Q: What is the target?

A: A carboxypeptidase-like regulatory domain-containing protein from Flavobacterium, possibly just one domain of it. The binder is an antibody Fv.

Q: Here is the target sequence: MKNFLIALFLGLSAIVYSQNNLKGNVSNINKEKIKGVLVAIPELHKETTTDEFGNFKFDKLASGSFSIIFSHPNYDGYTSIVVLNKKENSYDVVLLEEHTKK

And here is the starting Fv: VH: EVQLVESGGGLVKPGGSLKLSCTASGFNIKEYSMSWVRQTPEKRLEWVAFIFKRLKSSYYPDTVKGRFTISRDNAENTLYLQMSSLKSEDTAIYYCARHEDSTMEYWGLGTTLTVSS VL: DIQMTQSPSSLSASLGGRVTITCKASQDIADELAWYQHKPGKGPRLLIHYASTLQPGIPSRFSGSGSGRDYSFSISNLEPEDVATYYCLQSFRGDSFGAGTKLELK

In silico complex, binder last:
């Protein structure tokens, strides 16, 4: 009985990812941290900015694949896809200074 | 005091266009995310447009995407909803709302759009 | 997309009574749920946000509870001014409203 319930619980736990945290750090190519970077997830209507250490955080996000946008007046804009599929997610970004395109 | 006042509603034939305005007072609209929400004749509330406070982009549900455009004029402290290719199902009372984080905390009184032959 | 199932669609109760309205989300919404009161000719009024936090100026006879997918809203000591339509809103992924509950007094 006890082992059978544990197996059932583990199966249910494997499919329950309804809330995700996302954090990351934004720097330039010289590894200097960038404060005041706008970070947005449009499909979730969420946005934040990086702190003085270049860190950003979103709590309690839905699971899925979403657009993520990084914007700062002194840097080229950056857009990517983030996949949120576990409780803790991390996404570090290097921004290129304006006029330094790949 | 936070106030939102919608205007510009009226009667429009199907396929027509109309621009709604929402004048804000007591705060600067550039500092808040804003939405348009409509109430249908069946008393359903439906979100129809969202604009970020800082990001230069806007977001729409599929039912209105390509036909509705949200915008704002920070100098006039006014939010807009430009609507085109209007359909009878767009008949509704339209509200603008100010977001506080993810919650729509302040709403206007609404302006009525009727789309009828 | 997250669907909100609000129950009941209408209800009738006596002055001084208590009513409870429920909303069930199609997935866990992490308490990102608000309750609104709407009267004809006025804009919706935010009563409760984050499932259970009462807005400033809202009487304490309004309350909210719940977590995960299941949320409840109650009004105690019903007064005539409570006649309205009530809506839940989830803001965990986009914005979606419950269908509404029309409250009438008997």
């Amino acid at each position: 009985m006890k082992n059978f319930l544990i197996a059932l619980f583990l199966g249910l736990s494997a499919i329950v990812y309804s809330q995700n945290n996302l954090k990351g750090n934004v720097s330039n190519i010289n590894k200097e941290k960038i404060k005041g970077v706008l970070v947005a997830i449009p499909e979730l209507h969420k946005e934040t900015t990086t702190d003085e250490f270049g860190n950003f955080k979103f709590d309690k996000l839905a699971s899925g694949s979403f657009s993520i946008i990084f914007s700062h007046p002194n840097y080229d804009g950056y857009t990517s896809i983030v996949v949120l599929n576990k409780k803790e997610n991390s996404y570090d970004v290097v921004l290129l200074e304006e006029h330094t395109k790949k | 005091e936070v106030q939102l006042v919608e205007s510009g509603g009226g009667l429009v034939k199907p396929g027509g266009s109309l621009k709604l305005s929402c004048t804000a007072s007591g705060f600067n609209i550039k500092e808040y995310s804003m939405s348009w929400v409509r109430q249908t004749p069946e008393k359903r509330l439906e979100w129809v447009a969202f604009i970020f406070k800082r990001l230069k982009s806007s977001y729409y549900p599929d039912t209105v995407k390509g036909r509705f455009t949200i915008s704002r004029d920070n100098a006039e402290n006014t939010l807009y909803l430009q609507m085109s290719s209007l359909k009878s199902e767009d008949t509704a009372i339209y509200y603008c709302a100010r977001h506080e984080d993810s919650t729509m905390e302040y709403w206007g009184l609404g302006t009525t759009l009727t789309v009828s032959s | 997309d997250i669907q909100m199932t609000q129950s009941p669609s209408s209800l009738s109760a006596s002055l001084g009574g208590r009513v409870t309205i429920t909303c069930k989300a199609s997935q866990d919404i992490a308490d990102e749920l608000a309750w609104y009161q709407h009267k004809p000719g006025k804009g919706p009024r935010l009563l409760i946000h984050y499932a259970s936090t009462l807005q400033p100026g809202i009487p304490s006879r309004f309350s909210g509870s719940g977590s995960g997918r299941d949320y409840s809203f109650s009004i105690s000591n019903l007064e005539p001014e409570d006649v309205a339509t009530y809506y839940c809103l989830q803001s965990f992924r986009g914005d979606s409203f419950g269908a509404g509950t029309k409250l009438e007094l008997k």

Where do they meet?

A: Mainly along the target's L38 to E47, with K60 to S63, F66, I69, S18 and Q19 also involved. The antibody relies chiefly on CDR-H2, CDR-L1 and CDR-L3, and numbering is sequential along each chain. All structures and binding outcomes here are computed estimates, not measurements.

Q: What happens with heavy-chain F50N plus light-chain F92E and D95P?

A: Predicted binding is far weaker. Originally, heavy-chain F50 lies against target H45, light-chain D95 hydrogen-bonds to that histidine, and light-chain F92 covers target L61 and A62. The variant cannot be placed reliably, so the loss of these rings and that bond is only a plausible cause.

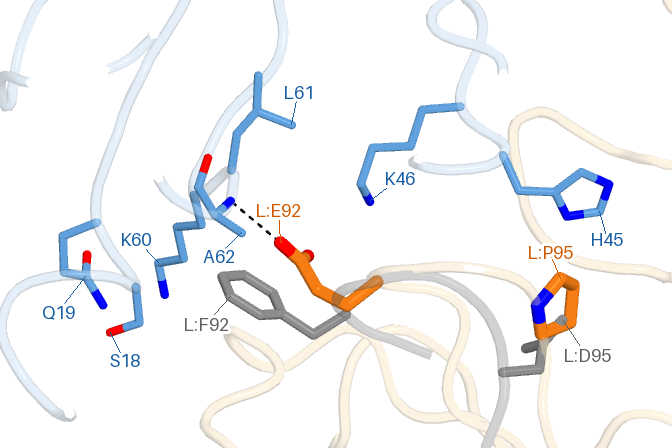
Light-chain F92E and D95P near target H45, L61 and A62, with old side chains gray, new ones orange and target residues blue. In every panel, a dashed line is a polar contact in that particular model; a bond that most other predictions lack is treated as absent in the text.

Q: And heavy-chain R54G with light-chain R93Y and D95K?

A: It ranks about the same, so the start remains the current lead. Heavy-chain R54 only grazes target L38, leaving little for glycine to lose. Light-chain Y93 keeps the arginine's contact with target L44 and F66 but loses its hydrogen bond to the S63 backbone. Light-chain K95 rests against target H45 instead of bonding to it. Preserved packing may be enough here.

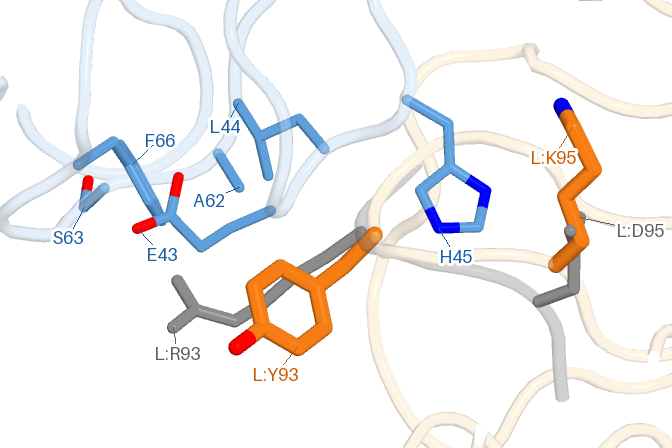
Light-chain R93Y and D95K near target L44, H45, S63 and F66.

Q: How about heavy-chain F50K and L55H with light-chain F92Q?

A: By the model, it is less likely to bind. Polar side chains replace hydrophobic ones facing target H45, L38 and I69, and L61 and A62, respectively. That could cost nonpolar burial, though the new arrangement is too uncertain to tell.

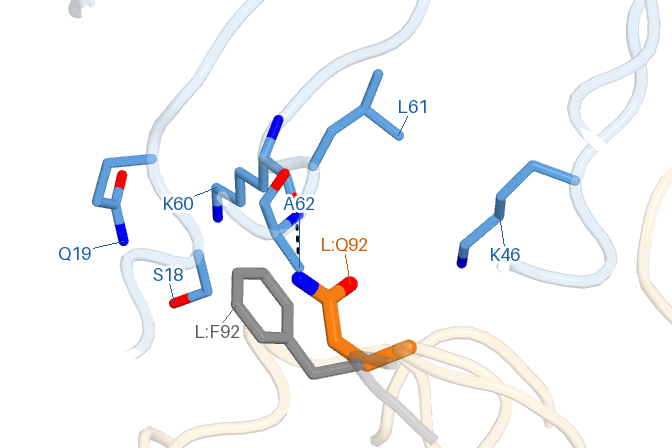
Light-chain F92Q near target L61 and A62.

Q: Heavy-chain R54V with light-chain Y50I?

A: This ranks worse, with no dependable structure. In CDR-L2, light-chain Y50 hydrogen-bonds to target K60, which an isoleucine side chain cannot do. That may matter more than heavy-chain R54's glancing contact, but the swaps are not separated.

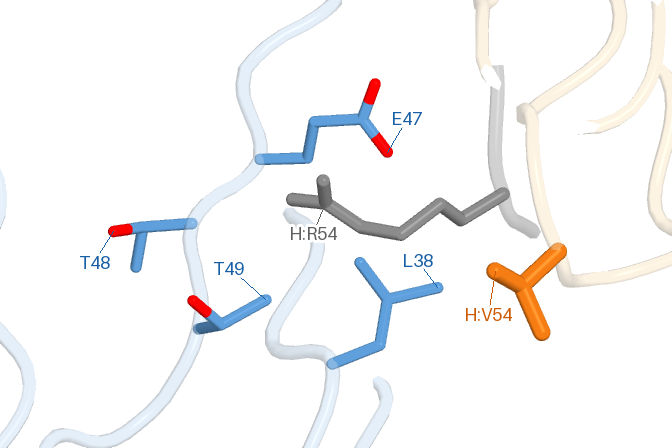
Heavy-chain R54V near target L38 and E47.

Q: What about heavy-chain L55W and S102A with light-chain D28N?

A: Predicted binding is much weaker, and the binding geometry is unresolved. Tryptophan may fit poorly where heavy-chain L55 meets target L38 and I69. Light-chain D28, which hydrogen-bonds to target S18 and Q19, loses its charge. Heavy-chain S102, in CDR-H3, only brushes target K46 beforehand.

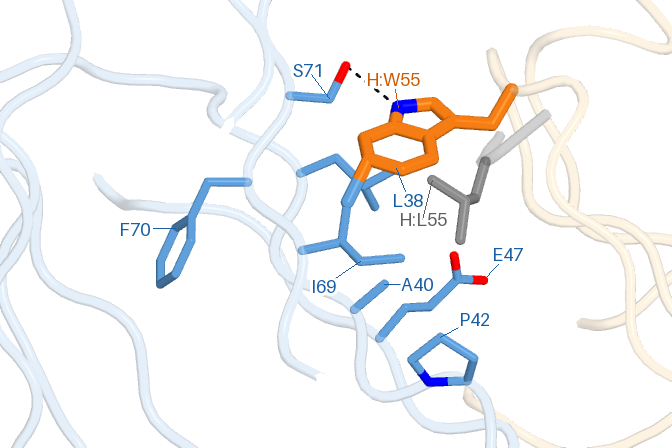
Heavy-chain L55W near target L38 and I69.

Q: What do heavy-chain F52L and S57V do?

A: They rank better, and the pair becomes the current lead. In CDR-H2, F52 lies across target P42, H45 and E47, whereas the smaller leucine meets A40. Heavy-chain S57 has no lasting contact, but valine reaches target P42 and I69, nonpolar partners that plausibly suit it. Heavy-chain S102 also settles against target K46, while heavy-chain L55 leaves L38 and I69.

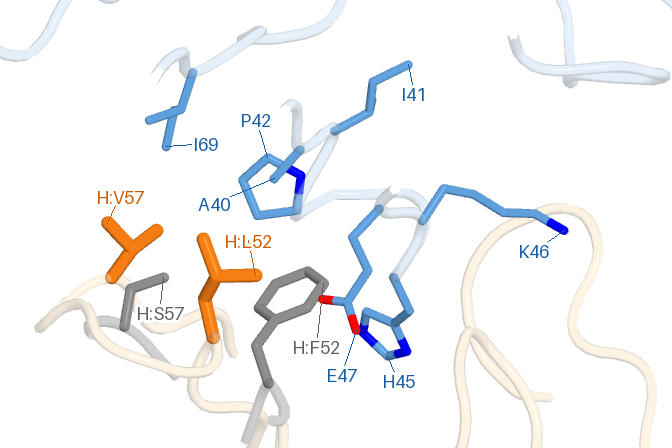
Heavy-chain F52L and S57V near target A40, P42 and I69.

Q: From there, heavy-chain S33N and light-chain D28N?

A: The design ranks far worse and has no trustworthy placement. In the current lead, heavy-chain S33, in CDR-H1, hydrogen-bonds to target E47, and light-chain D28 to target S18 and Q19. Asparagine can form such bonds too, but its greater length than serine, or its lack of aspartate's charge, may interfere.

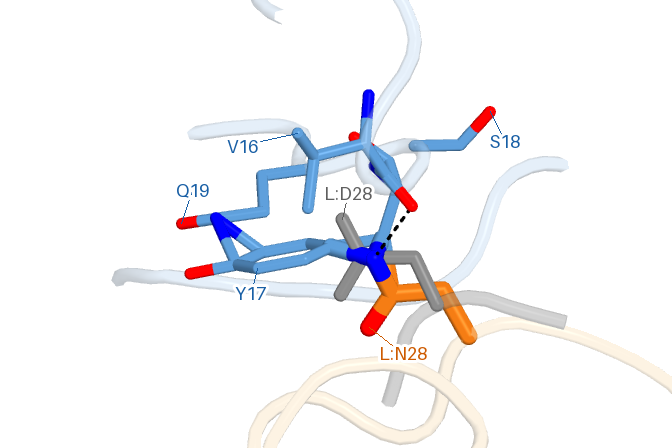
Light-chain D28N near target S18 and Q19.

Q: And heavy-chain L52Q with light-chain D31E and S91G?

A: Predicted binding is stronger, and all three swaps join the current lead. Heavy-chain Q52 keeps target A40, adds P42 and hydrogen-bonds to E47, which leucine's side chain cannot. Light-chain D31 hardly reaches target K60, but the longer glutamate forms a salt bridge. Light-chain S91 skims target L44, while glycine bonds to K46 through its backbone. Heavy-chain R54 now meets target L38 and heavy-chain L55 regains L38 and I69, though heavy-chain S102 leaves K46. The new polar pairings probably help, but no single swap can take the credit.

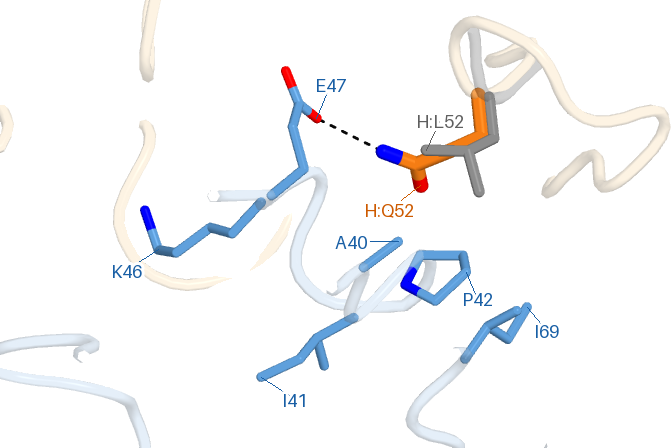
Heavy-chain L52Q near target A40, P42 and E47.

Q: What comes of heavy-chain N28T and light-chain A30F?

A: By the model, binding is much less likely. Heavy-chain position 28 stays clear of the target either way. Light-chain A30 nestles against target Q19 and K60; phenylalanine meets S18 and Q19 instead, and light-chain D28 loses its bonds to both. The ring seems to displace its CDR-L1 neighbour.

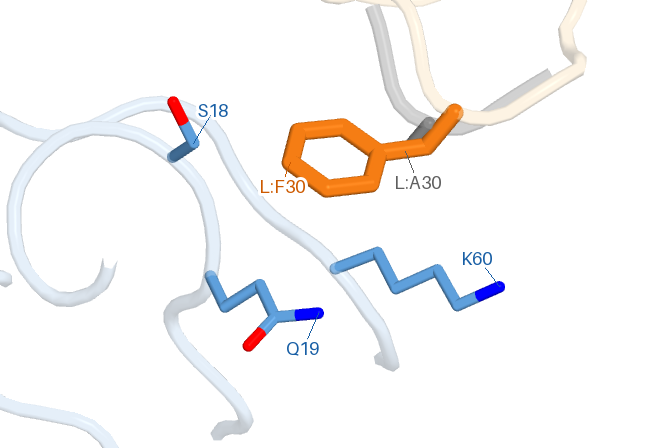
Light-chain A30F near target S18, Q19 and K60.

Q: Heavy-chain F50G with light-chain A30V and D95E?

A: That ranks far worse. Glycine gives up heavy-chain F50's contact with target H45, although light-chain E95 still bonds to the histidine and heavy-chain Y59 shifts onto it from E43. Light-chain V30 adds target S18 to alanine's contacts, but light-chain D28 loses its Q19 bond. Heavy-chain Q52 loses target P42, while heavy-chain K53 gains a salt bridge to E47. The missing ring and a crowded CDR-L1 are both suspects.

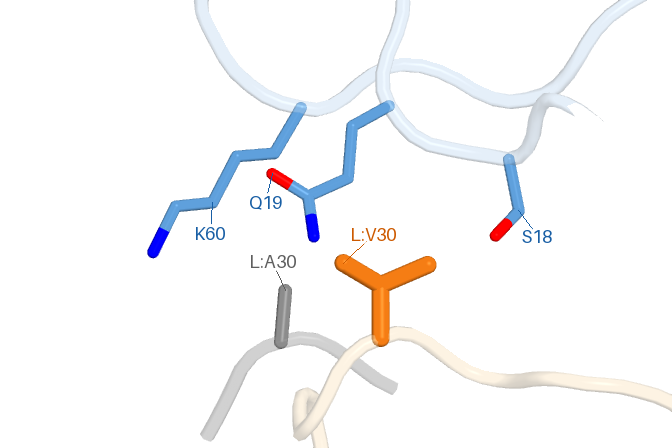
Light-chain A30V near target S18, Q19 and K60.

Q: How do light-chain F92W and R93K fare?

A: Predicted binding is weaker. Tryptophan extends from target L61 and A62 to Q19 and K60, and lysine keeps arginine's contacts with L44, A62, S63 and F66. Despite gains elsewhere, hydrogen bonds vanish between light-chain D28 and target Q19 and between heavy-chain S33 and target E47, and heavy-chain W47 leaves H45. The larger ring may nudge the whole interface.

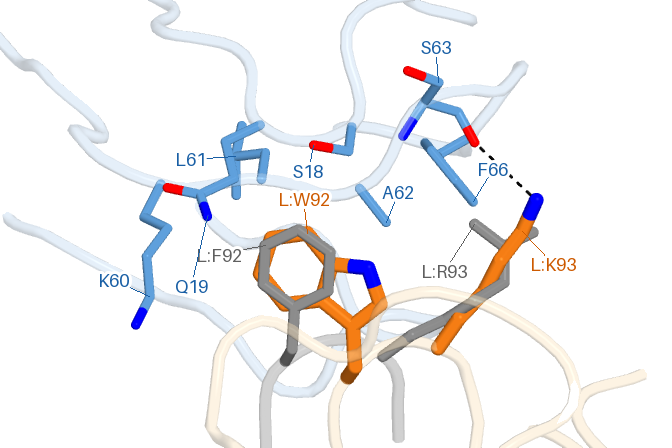
Light-chain F92W and R93K near target Q19, L61, A62 and F66.

Q: And heavy-chain R54N with light-chain R93D?

A: The pair ranks worse. Heavy-chain N54 mostly gives up arginine's contact with target L38. Light-chain D93 retains target L44 and A62 but loses F66 and the S63 backbone bond, and heavy-chain Q52 slips off target P42. Aspartate may be too short for a site that arginine and tyrosine both span.

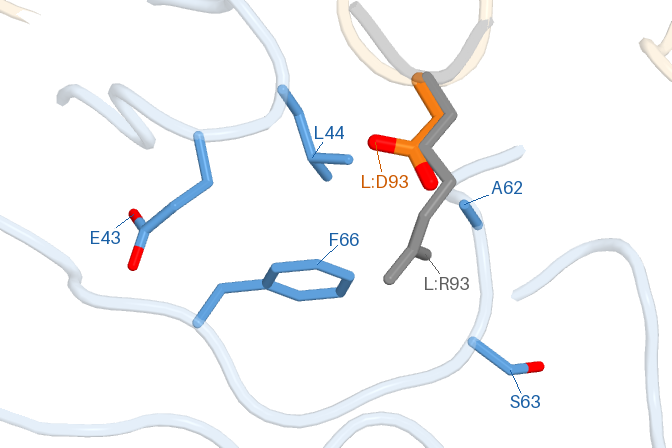
Light-chain R93D near target L44, A62, S63 and F66.

Q: What about light-chain F92Y and G94N?

A: The model makes this far less likely to bind. Tyrosine bonds to the target's S18 backbone and keeps A62, but leaves L61. Light-chain G94 skims target E43 to H45, asparagine only E43. Light-chain G91's bond to target K46 also goes, as does heavy-chain Q52's contact with P42. Replacing a flexible glycine, or adding the hydroxyl, may reshape CDR-L3.

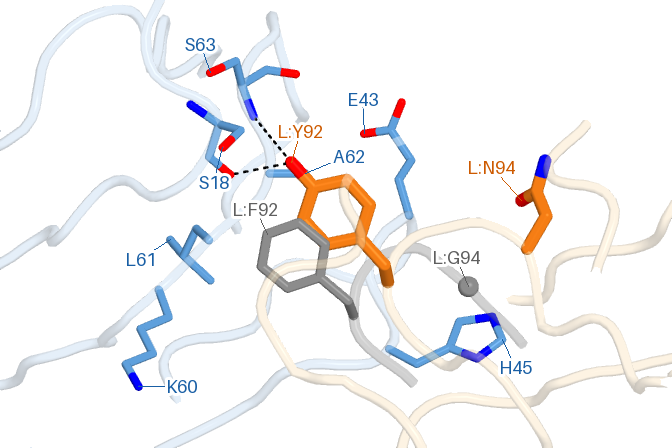
Light-chain F92Y and G94N near target S18, E43, L61 and A62.

Q: Heavy-chain Y59N with light-chain Y50M?

A: It ranks better and becomes the current lead. Heavy-chain Y59 leans on target P42 and E43, whereas asparagine hydrogen-bonds to H45. Light-chain Y50 no longer holds the target by this step, and neither does methionine. The new bond is the likelier explanation, although the swaps come together and heavy-chain S33 loses its bond to target E47.

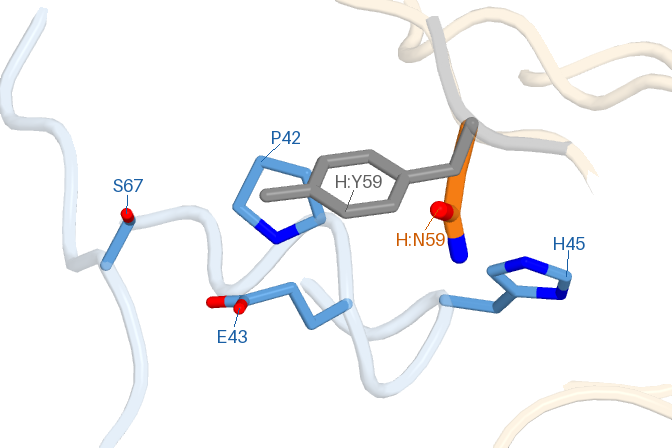
Heavy-chain Y59N near target P42, E43 and H45.

Q: What of heavy-chain F50S, V57L and N59R?

A: Predicted binding is weaker. Leucine keeps valine's contacts with target P42 and I69, but serine loses H45, and arginine trades the H45 bond for contact with P42 and E43. Heavy-chain W47 also leaves target H45, and heavy-chain Q52 loses A40 and its bond to the K46 backbone. New salt bridges from heavy-chain K53 and R54 to target E47 apparently cannot compensate.

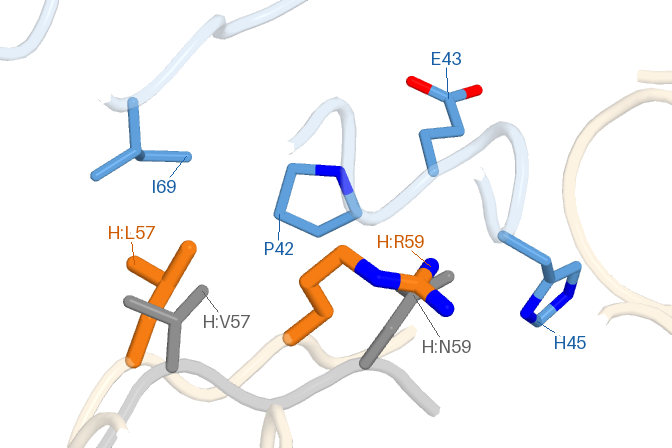
Heavy-chain N59R and V57L near target P42, E43, H45 and I69.

Q: And heavy-chain S33T with light-chain D28E?

A: This ranks far worse. Threonine loses serine's faint contact with target E47. Glutamate keeps aspartate's charge but rests against target S18 instead of bonding to Q19, suggesting that length matters. Despite some new contacts, heavy-chain W47 loses target H45, and heavy-chain Q52 loses A40 and the K46 backbone.

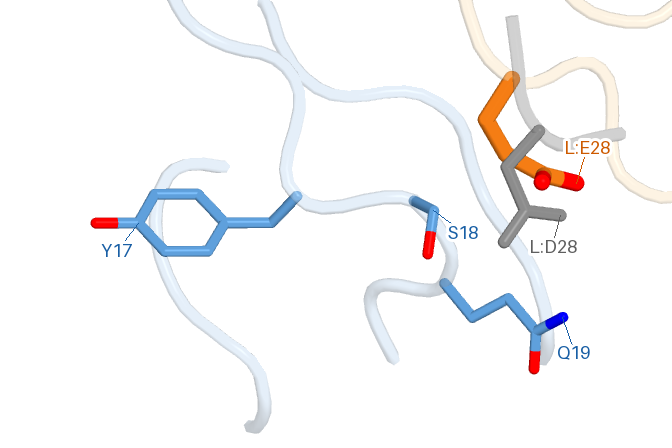
Light-chain D28E near target S18 and Q19.

Q: Which design is best overall?

A: The one carrying heavy-chain F52Q, S57V and Y59N and light-chain D31E, Y50M and S91G. It ranks far better than the start, with a confidently predicted interface.

Its sequence is: VH: EVQLVESGGGLVKPGGSLKLSCTASGFNIKEYSMSWVRQTPEKRLEWVAFIQKRLKVSNYPDTVKGRFTISRDNAENTLYLQMSSLKSEDTAIYYCARHEDSTMEYWGLGTTLTVSS VL: DIQMTQSPSSLSASLGGRVTITCKASQDIAEELAWYQHKPGKGPRLLIHMASTLQPGIPSRFSGSGSGRDYSFSISNLEPEDVATYYCLQGFRGDSFGAGTKLELK

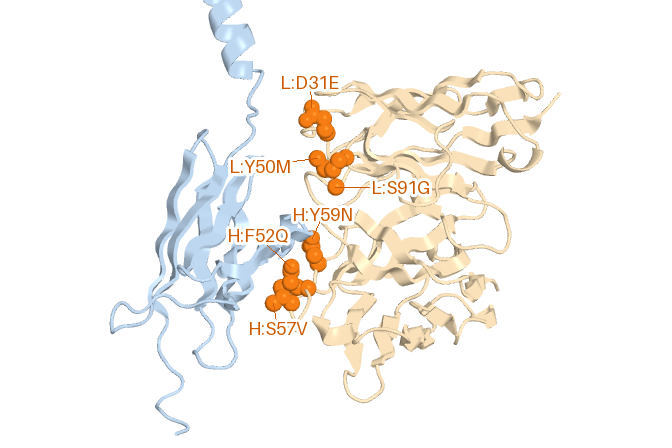
The whole final complex, with the target pale blue, the binder pale orange and side chains that differ from the start as orange spheres.

Q: So what does this target want from a binder?

A: The predictions favor surrounding target H45 with aromatic heavy-chain W47 and F50 and hydrogen-bonding heavy-chain N59 and light-chain D95. They favor medium-sized nonpolar heavy-chain L55 and V57 over target L38, P42 and I69, and heavy-chain Q52 to bond with E47 and the K46 backbone. Target K60 and K46 suit the glutamates at light-chain 31 and 32, with light-chain G91 adding a backbone bond to K46. Light-chain F92 covers target L61 and A62, and light-chain 93 appears to need enough length to span L44 and F66.

The predictions argue against adding bulk at light-chain A30 or replacing heavy-chain S33, F50 and L55 or light-chain D28 and F92, even conservatively. Those swaps always come with others, so each warning is tentative. Extra contact, including a salt bridge to target E47, does not appear to pay when existing hydrogen bonds and packing are disturbed.